The binder covered a stretch of beta sheet on a NUDIX hydrolase from Streptomyces, together with the loops beside it. This surface offered a patch of small and medium hydrophobic side chains, exposed backbone, and a rim carrying both acidic and basic groups.

Target sequence: MDTDVRTRVSAYAIAVDDDRLLLARLSAASPVFAPGLWHLPGGGIDPGEQPVEALARELREETGLELSAARLPDARSYGARRHGVSWHLTALFYAVDLPRGAPVVTETDGSTDAAVWVPLADLRTSTLSPAAADAVRMLGSRSGHHE

Starting minibinder, 63 residues: MKTIKLTREELKELSSLDYDEKRDHRHEGEGRGVLLFIKNGELAAVVQLDEEAELFNAFIFDQ

Backbone model:
Amino acid sequence: MDTDVRTRVSAYAIAVDDDRLLLARLSAASPVFAPGLWHLPGGGIDPGEQPVEALARELREETGLELSAARLPDARSYGARRHGVSWHLTALFYAVDLPRGAPVVTETDGSTDAAVWVPLADLRTSTLSPAAADAVRMLGSRSGHHE
Amino acid sequence: MKTIKLTREELKELSSLDYDEKRDHRHEGEGRGVLLFIKNGELAAVVQLDEEAELFNAFIFDQ
């Protein structure tokens, strides 16, 4: 019979500056999505934590950047199976303001092994996690180009 | 974040509360989705929708 599905609610940042999107590459420690895919900075919300608190914490760990503002989320649900574990992930997408700067991954042995500002024109869906691909679609359909 | 499980009736009761906004993000053909409940400009609750489940996972954020 089916194994229990694990659940997670995560907060992710959609950060755009100068037509570049901040992306984080998944490491072998990623629990949900495959290593090597480009994903959004962020992660799971801990018990007792607010979504923006979790987002700020994850941004520091994964990019070294400080969150200054976050606006109303959009959301998607995803199913995934990894290492025999089935997941039901809810991703909360926050549009965020971050200082411009070179990101630096500060966590050791975490789920992120690189962080980079990538020009929107260079993005290819085949290299993105499902959540990151959805975020790119949101940018193209909802906000359009803003300068 | 607090996690609770809701029956369908409890979900209807939650949905009837005086939130500023309720967003329904369902994916066609998958039977899964998510409801977001917003109050005072902040996310107040998340409910995972799964048509295969008898109970709905709800994630509550105190303000």

Every structure and effect described here was predicted, and none came from a binding measurement. Replacements always refer to binder positions.

## Step 1: positions 32, 46 and 62

The first step changed R to L at position 32, V to K at position 46 and D to E at position 62. R32 had rested on target H88, V46 had grazed target T90 and L92, and the D62 backbone had hydrogen-bonded to target Q50.

Predicted binding was far weaker, and the starting design was retained. The variant could not be placed reliably on the target. A lysine facing the hydrophobic patch was a plausible cause, though it was not tested alone.

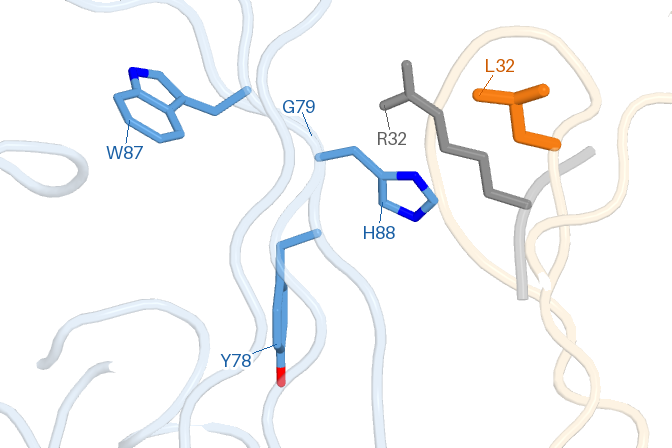
R to L at position 32 near target Y78, W87 and H88, with the old side chain gray, the new one orange and target residues blue. These views use one predicted model apiece and draw its polar contacts as dashes; the discussion ignores those that don't recur across predictions.

## Step 2: positions 23 and 36

R to M at position 23 came with L to F at position 36. The arginine had hydrogen-bonded to the backbone of target P73, while the leucine lay against target A75.

The pair made predicted binding much weaker and was dropped. M23 found no lasting contact, and F36 touched target D74 and A75. The ring may have been too bulky to sit so close to the sheet.

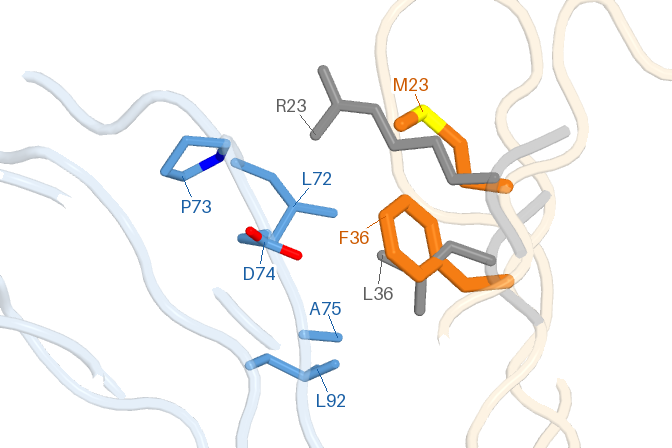
L to F at position 36 and R to M at position 23, beside target P73, D74 and A75.

## Step 3: positions 25, 49 and 61

The replacements were H to N at position 25, L to V at position 49 and F to L at position 61. H25 had hydrogen-bonded to target D74 and leaned on D74 and A75. L49 had brushed target H88, and F61 had covered target I45, Q50 and P51.

Predicted binding weakened. N25 still bonded to target D74 and added a bond to the A75 backbone, but V49 had no stable partner and L61 reached only target P51. Lost nonpolar coverage probably outweighed the extra hydrogen bond.

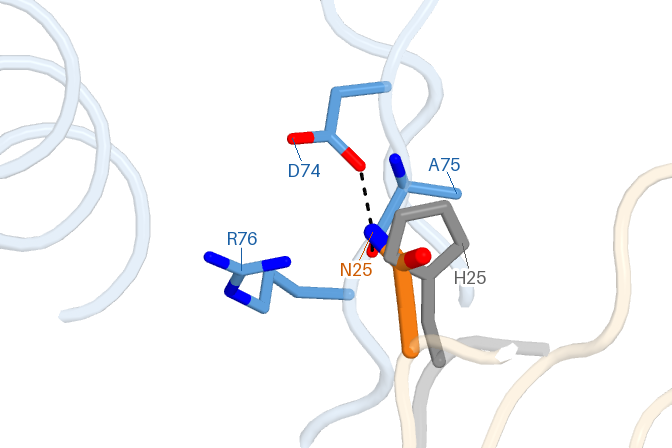
H to N at position 25, with target D74, A75 and R76.

## Step 4: positions 23 and 43

This step tried R to Y at position 23 and L to V at position 43. R23 had bonded to the target's P73 backbone, and L43 had met target L92.

Predicted binding was essentially unchanged, so neither replacement was kept. Y23 only skimmed target L72, and V43 settled on target P51. The arginine's hydrogen bond seemed dispensable, which pointed to F36 as the trouble in step 2.

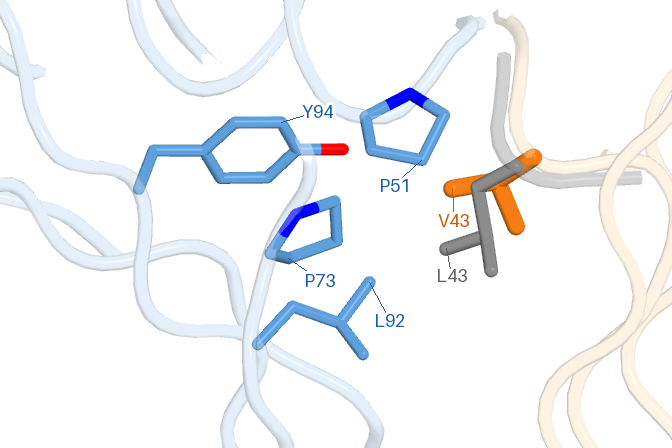
L to V at position 43, among target P51, P73, L92 and Y94.

## Step 5: positions 23 and 25

R to K at position 23 was paired with H to F at position 25. The old residues had hydrogen-bonded to the target's P73 backbone and to its D74, respectively.

With predicted binding about level, the starting design stayed. K23 grazed target L72, while F25 spread across target P73, D74 and A75. Wider contact from the ring may have offset the missing bonds.

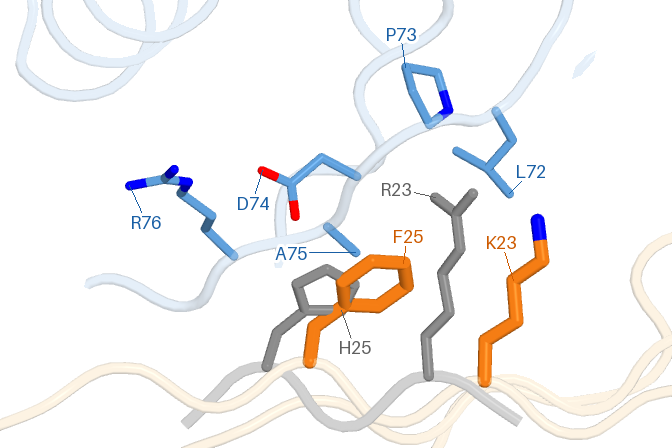
H to F at position 25 and R to K at position 23, along target L72 to R76.

## Step 6: positions 33 and 48

Next came G to L at position 33 and Q to L at position 48. The glycine backbone had bonded to target S77. The glutamine had touched target T7 and H88 and hydrogen-bonded to T90.

The result was weaker predicted binding. L33 lost the backbone bond, and L48 lay on target T90 with no polar group to offer it. Either loss could have accounted for the decline.

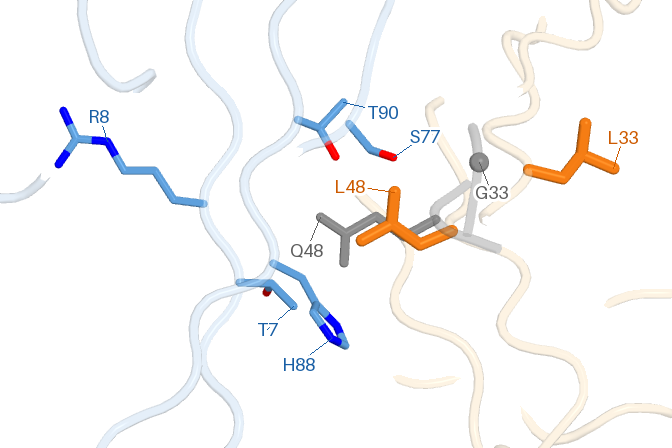
Q to L at position 48 and G to L at position 33, with target T7, S77, H88 and T90.

## Step 7: positions 46 and 50

V to P at position 46 accompanied D to Q at position 50. Both old contacts had been light, V46 with target T90 and L92, and D50 with target H88.

Binding was predicted to be far weaker, and no dependable arrangement of the complex emerged. Proline lacks the amide hydrogen used in strand pairing, so it may have disrupted the binder's own sheet.

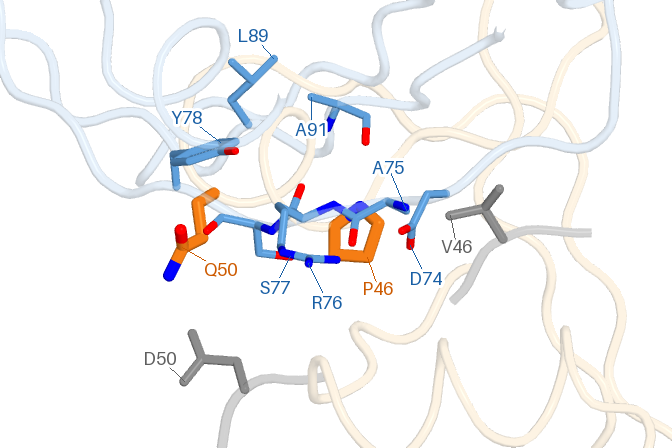
V to P at position 46 and D to Q at position 50, laid onto the earlier design's pose near target D74 to Y78.

## Step 8: positions 32 and 36

The step combined R to E at position 32 with L to F at position 36. The outgoing side chains had rested on target H88 and A75, respectively.

Predicted binding was much weaker. E32 made no sustained contact, whereas F36 met target P73, A75 and L92. Both variants carrying F36 had now fared badly, suggesting that the ring fitted poorly despite its longer reach.

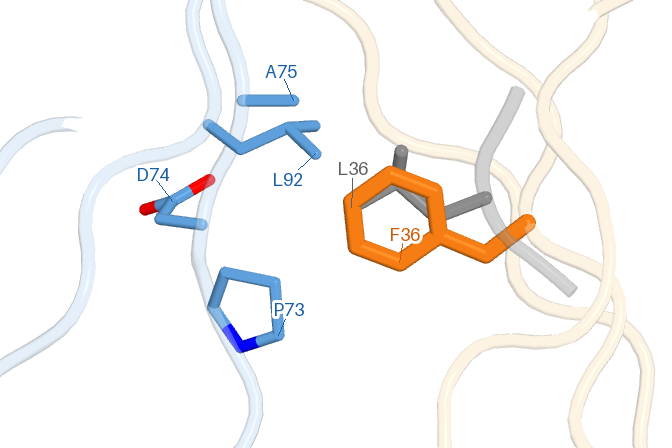
L to F at position 36, with target P73, D74, A75 and L92.

## Step 9: positions 1 and 59

Here the replacements were M to W at position 1 and F to Y at position 59. M1 had touched target I45 and paired its backbone with that of G48 and E49. F59 had sat on target V9.

Far weaker predicted binding followed. Yet W1 lay along target I45, D46 and P47 with hydrogen bonds to that loop's backbone, and Y59 kept target V9 while bonding to T7 and the R8 backbone. These contacts did not explain the loss.

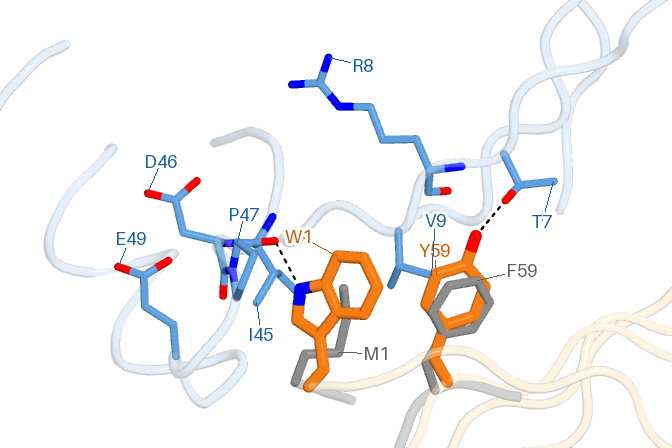
M to W at position 1 and F to Y at position 59, near target T7 to V9 and I45 to P47.

## Step 10: positions 34, 36 and 38

One binder strand received V to E at position 34, L to Q at position 36 and I to V at position 38. On the target, the valine had touched A75 and T90, the leucine A75, and the isoleucine L72.

Predicted binding was weaker, and the binder shifted. E34 and Q36 bonded to the target backbone at S77 and A75, while V38 fell out of contact. Polar groups were probably poor substitutes over this largely nonpolar patch.

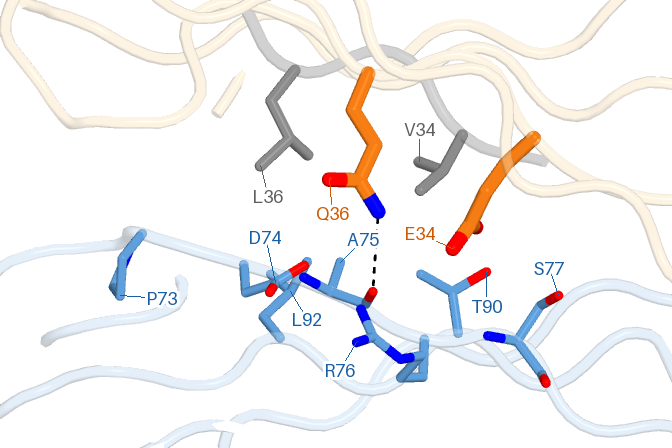
V to E at position 34 and L to Q at position 36, facing target A75, R76, S77 and T90.

## Step 11: positions 36 and 63

L to K at position 36 was tried with Q to H at position 63. L36 had lain on target A75, and Q63 had just reached target Q50.

The variant had weaker predicted binding and sat differently on the target. K36 formed a salt bridge with target D74 but approached the like-charged R76, and H63 had no firm contact. Binder H25 also lost its bond to D74, so the new bridge may have cost more than it supplied.

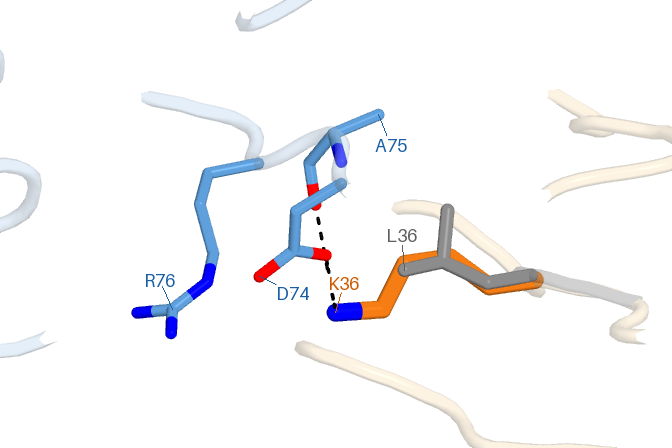
L to K at position 36 near target D74, A75 and R76, with the old binder laid onto the new pose.

## Step 12: positions 1 and 42

This step made M to Q at position 1 and E to Q at position 42. M1 had contacted target I45 and the G48 and E49 backbone, while E42 had no regular partner.

Predicted binding was stronger, making this the best design so far. Q1 only brushed the target loop from I45 to G48, but Q42 met target Q50, as did a new hydrogen bond from the binder's L43 backbone. Removing a negative charge near an acidic loop may have helped, although neither replacement was isolated.

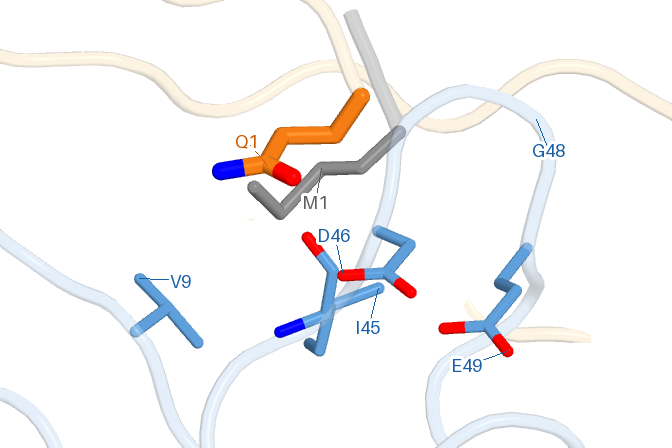
M to Q at position 1, beside target I45, D46, G48 and E49.

## Step 13: positions 32, 34 and 59

Onto that design went R to Y at position 32, V to A at position 34 and F to L at position 59. There, R32 had skimmed target Y78, G79 and H88. V34 had touched target A75, R76 and T90, and F59 had covered target T7, R8 and V9.

Predicted binding grew stronger, and all three were carried forward. Y32 sat firmly against target Y78, G79 and H88, A34 made only faint contact, and L59 spanned target V9 and I45. A ring at the aromatic edge and less bulk elsewhere possibly let the surfaces fit more closely.

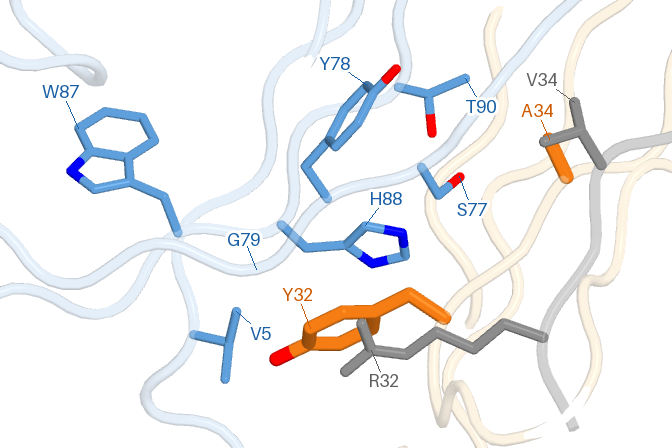
R to Y at position 32 and V to A at position 34, with target S77, Y78, G79, H88 and T90.

## Step 14: positions 32 and 41

Y to E at position 32 came with G to S at position 41. The tyrosine had covered target Y78, G79 and H88, and the glycine had grazed target L72.

Against the best design so far, predicted binding was weaker. E32 retained only target H88, while S41 behaved much like the glycine. Uncovering target Y78 and G79 was the likelier cause.

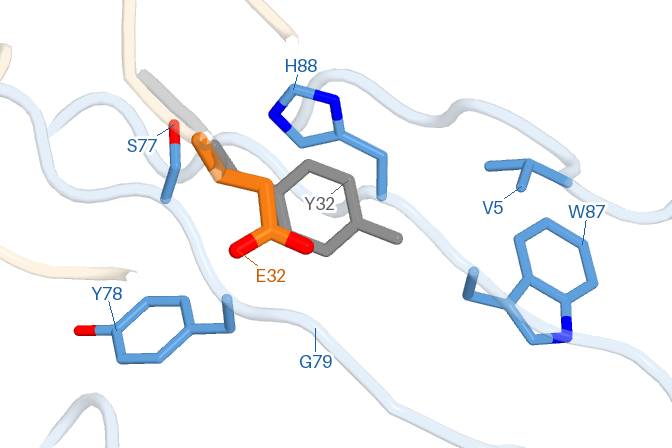
Y to E at position 32, near target Y78, G79 and H88.

## Step 15: positions 41, 46 and 57

The replacements were G to Y at position 41, V to D at position 46 and N to S at position 57. G41 had lightly touched target L72, V46 had rested on target L92, and N57 on target T7.

Predicted binding became far weaker, with no trustworthy placement of the binder. Every variant that replaced V46 had ended this way. Each carried other changes, but the pattern suggested that this site needed a nonpolar residue suited to a strand.

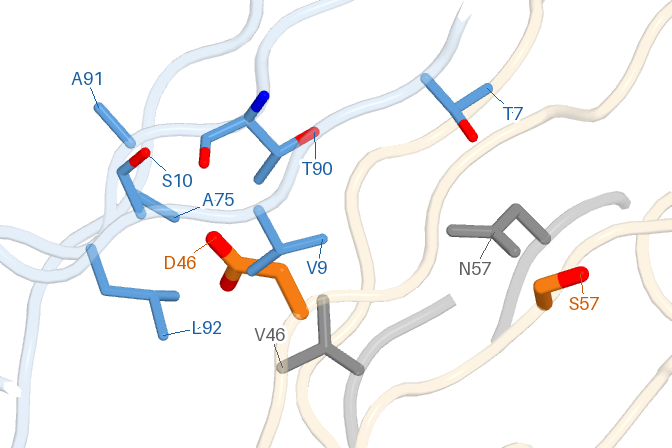
V to D at position 46 and N to S at position 57, laid onto the earlier design's pose near target T7, T90 and L92.

## Step 16: positions 1 and 59

Q to M at position 1 and L to F at position 59 restored two starting residues. Q1 had lain against target G48 and E49, and L59 against target V9 and I45.

The reversal weakened predicted binding. M1 regained its backbone bonds, but F59 touched only target V9, and binder Q48 lost close packing with target V9 and T90. At least one of Q1 and L59 therefore seemed useful, perhaps because leucine left Q48 more room.

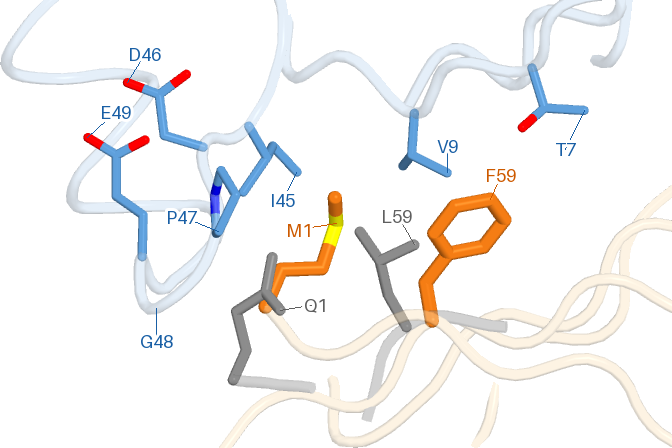
Q to M at position 1 and L to F at position 59, with target V9, I45, G48 and E49.

## Step 17: positions 27 and 32

H to K at position 27 was joined by Y to V at position 32. H27 had leaned on and hydrogen-bonded to target R76, and Y32 had covered target Y78, G79 and H88.

Predicted binding hardly moved, and the variant was not adopted. K27 sat near the positive charge of target R76, while V32 touched target S77, Y78 and H88. A smaller nonpolar side chain apparently could stand in for the ring.

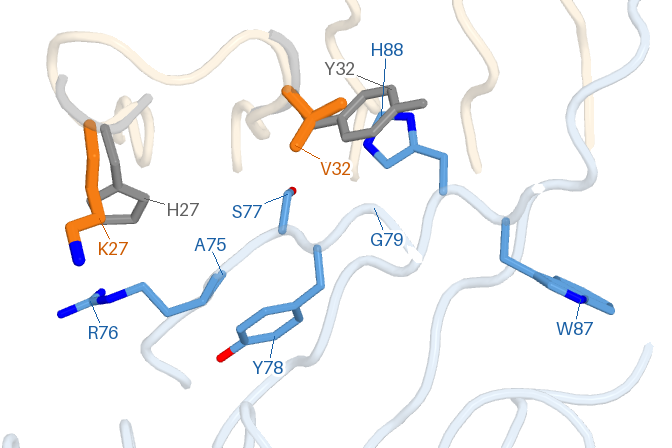
Y to V at position 32 and H to K at position 27, near target R76, S77, Y78 and H88.

## Step 18: positions 25 and 27

A binder loop took H to K at position 25 and H to R at position 27. H25 had hydrogen-bonded to target D74 and the A75 backbone, and H27 to target R76.

Stronger predicted binding made this the best design so far. K25 formed a salt bridge with target D74. R27 formed another with target D134, lay along R76 and bonded to the S77 backbone. Both new charges were close to target R76, but pairing with the acids presumably outweighed that repulsion.

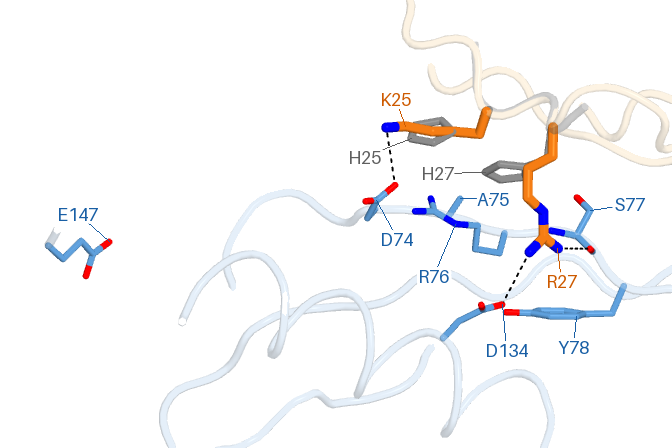
H to K at position 25 and H to R at position 27, with target D74, R76, S77 and D134.

## Step 19: positions 27 and 32

R to S at position 27 was combined with Y to V at position 32. R27 had engaged target R76, S77 and D134, and Y32 had rested on target Y78, G79 and H88.

Predicted binding came out weaker, and both replacements were discarded. S27 kept only the bond to the target's S77 backbone, and V32 made the same contacts as in step 17. Because valine had been tolerated there, losing the arginine and its salt bridge was the more probable cause.

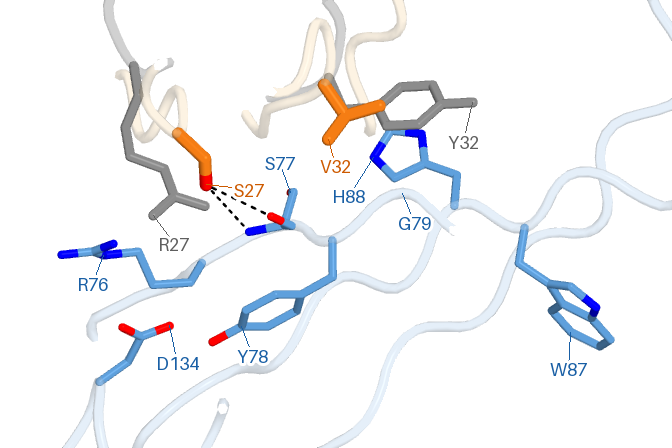
Y to V at position 32 and R to S at position 27, with target R76, S77, Y78, H88 and D134.

## The final design

The design from step 18 was the best overall, with far stronger predicted binding than the start. It carried Q1 and Q42 from step 12, Y32, A34 and L59 from step 13, and K25 and R27 from step 18.

Final sequence: QKTIKLTREELKELSSLDYDEKRDKRREGEGYGALLFIKNGQLAAVVQLDEEAELFNALIFDQ

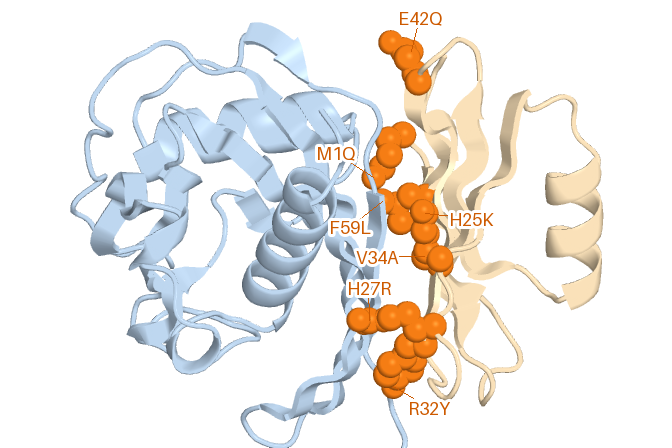
The whole final complex, with the target pale blue, the binder pale orange and side chains that differ from the start as orange spheres.

## What the target wanted from a binder

The predictions favored a center of moderately sized aliphatic side chains: binder L36 on target A75, I38 on target L72, and L43 and V46 on target L92. Beside these, binder L59 covered target V9 and I45, and binder F61 covered target P51. Position 32 did best with a side chain able to lie against target Y78 and H88, with tyrosine retained and valine apparently tolerated.

Around that center, the favored designs kept hydrogen bonds from the binder's G33 backbone to target S77, from Q48 to target T90, and from the D62 backbone to target Q50. Positive charge suited the rim, where binder K25 and R27 reached target D74 and D134. Glutamines at positions 1 and 42 were favored as a pair, while position 23 appeared permissive.

Since replacements always came in groups, these assignments remained inferences. The predictions argued most consistently against charge or proline at position 46, aromatic or polar residues at position 36, and glutamate at position 32. They also gave no reason to trade a well-fitted nonpolar contact in the center for an extra hydrogen bond or salt bridge.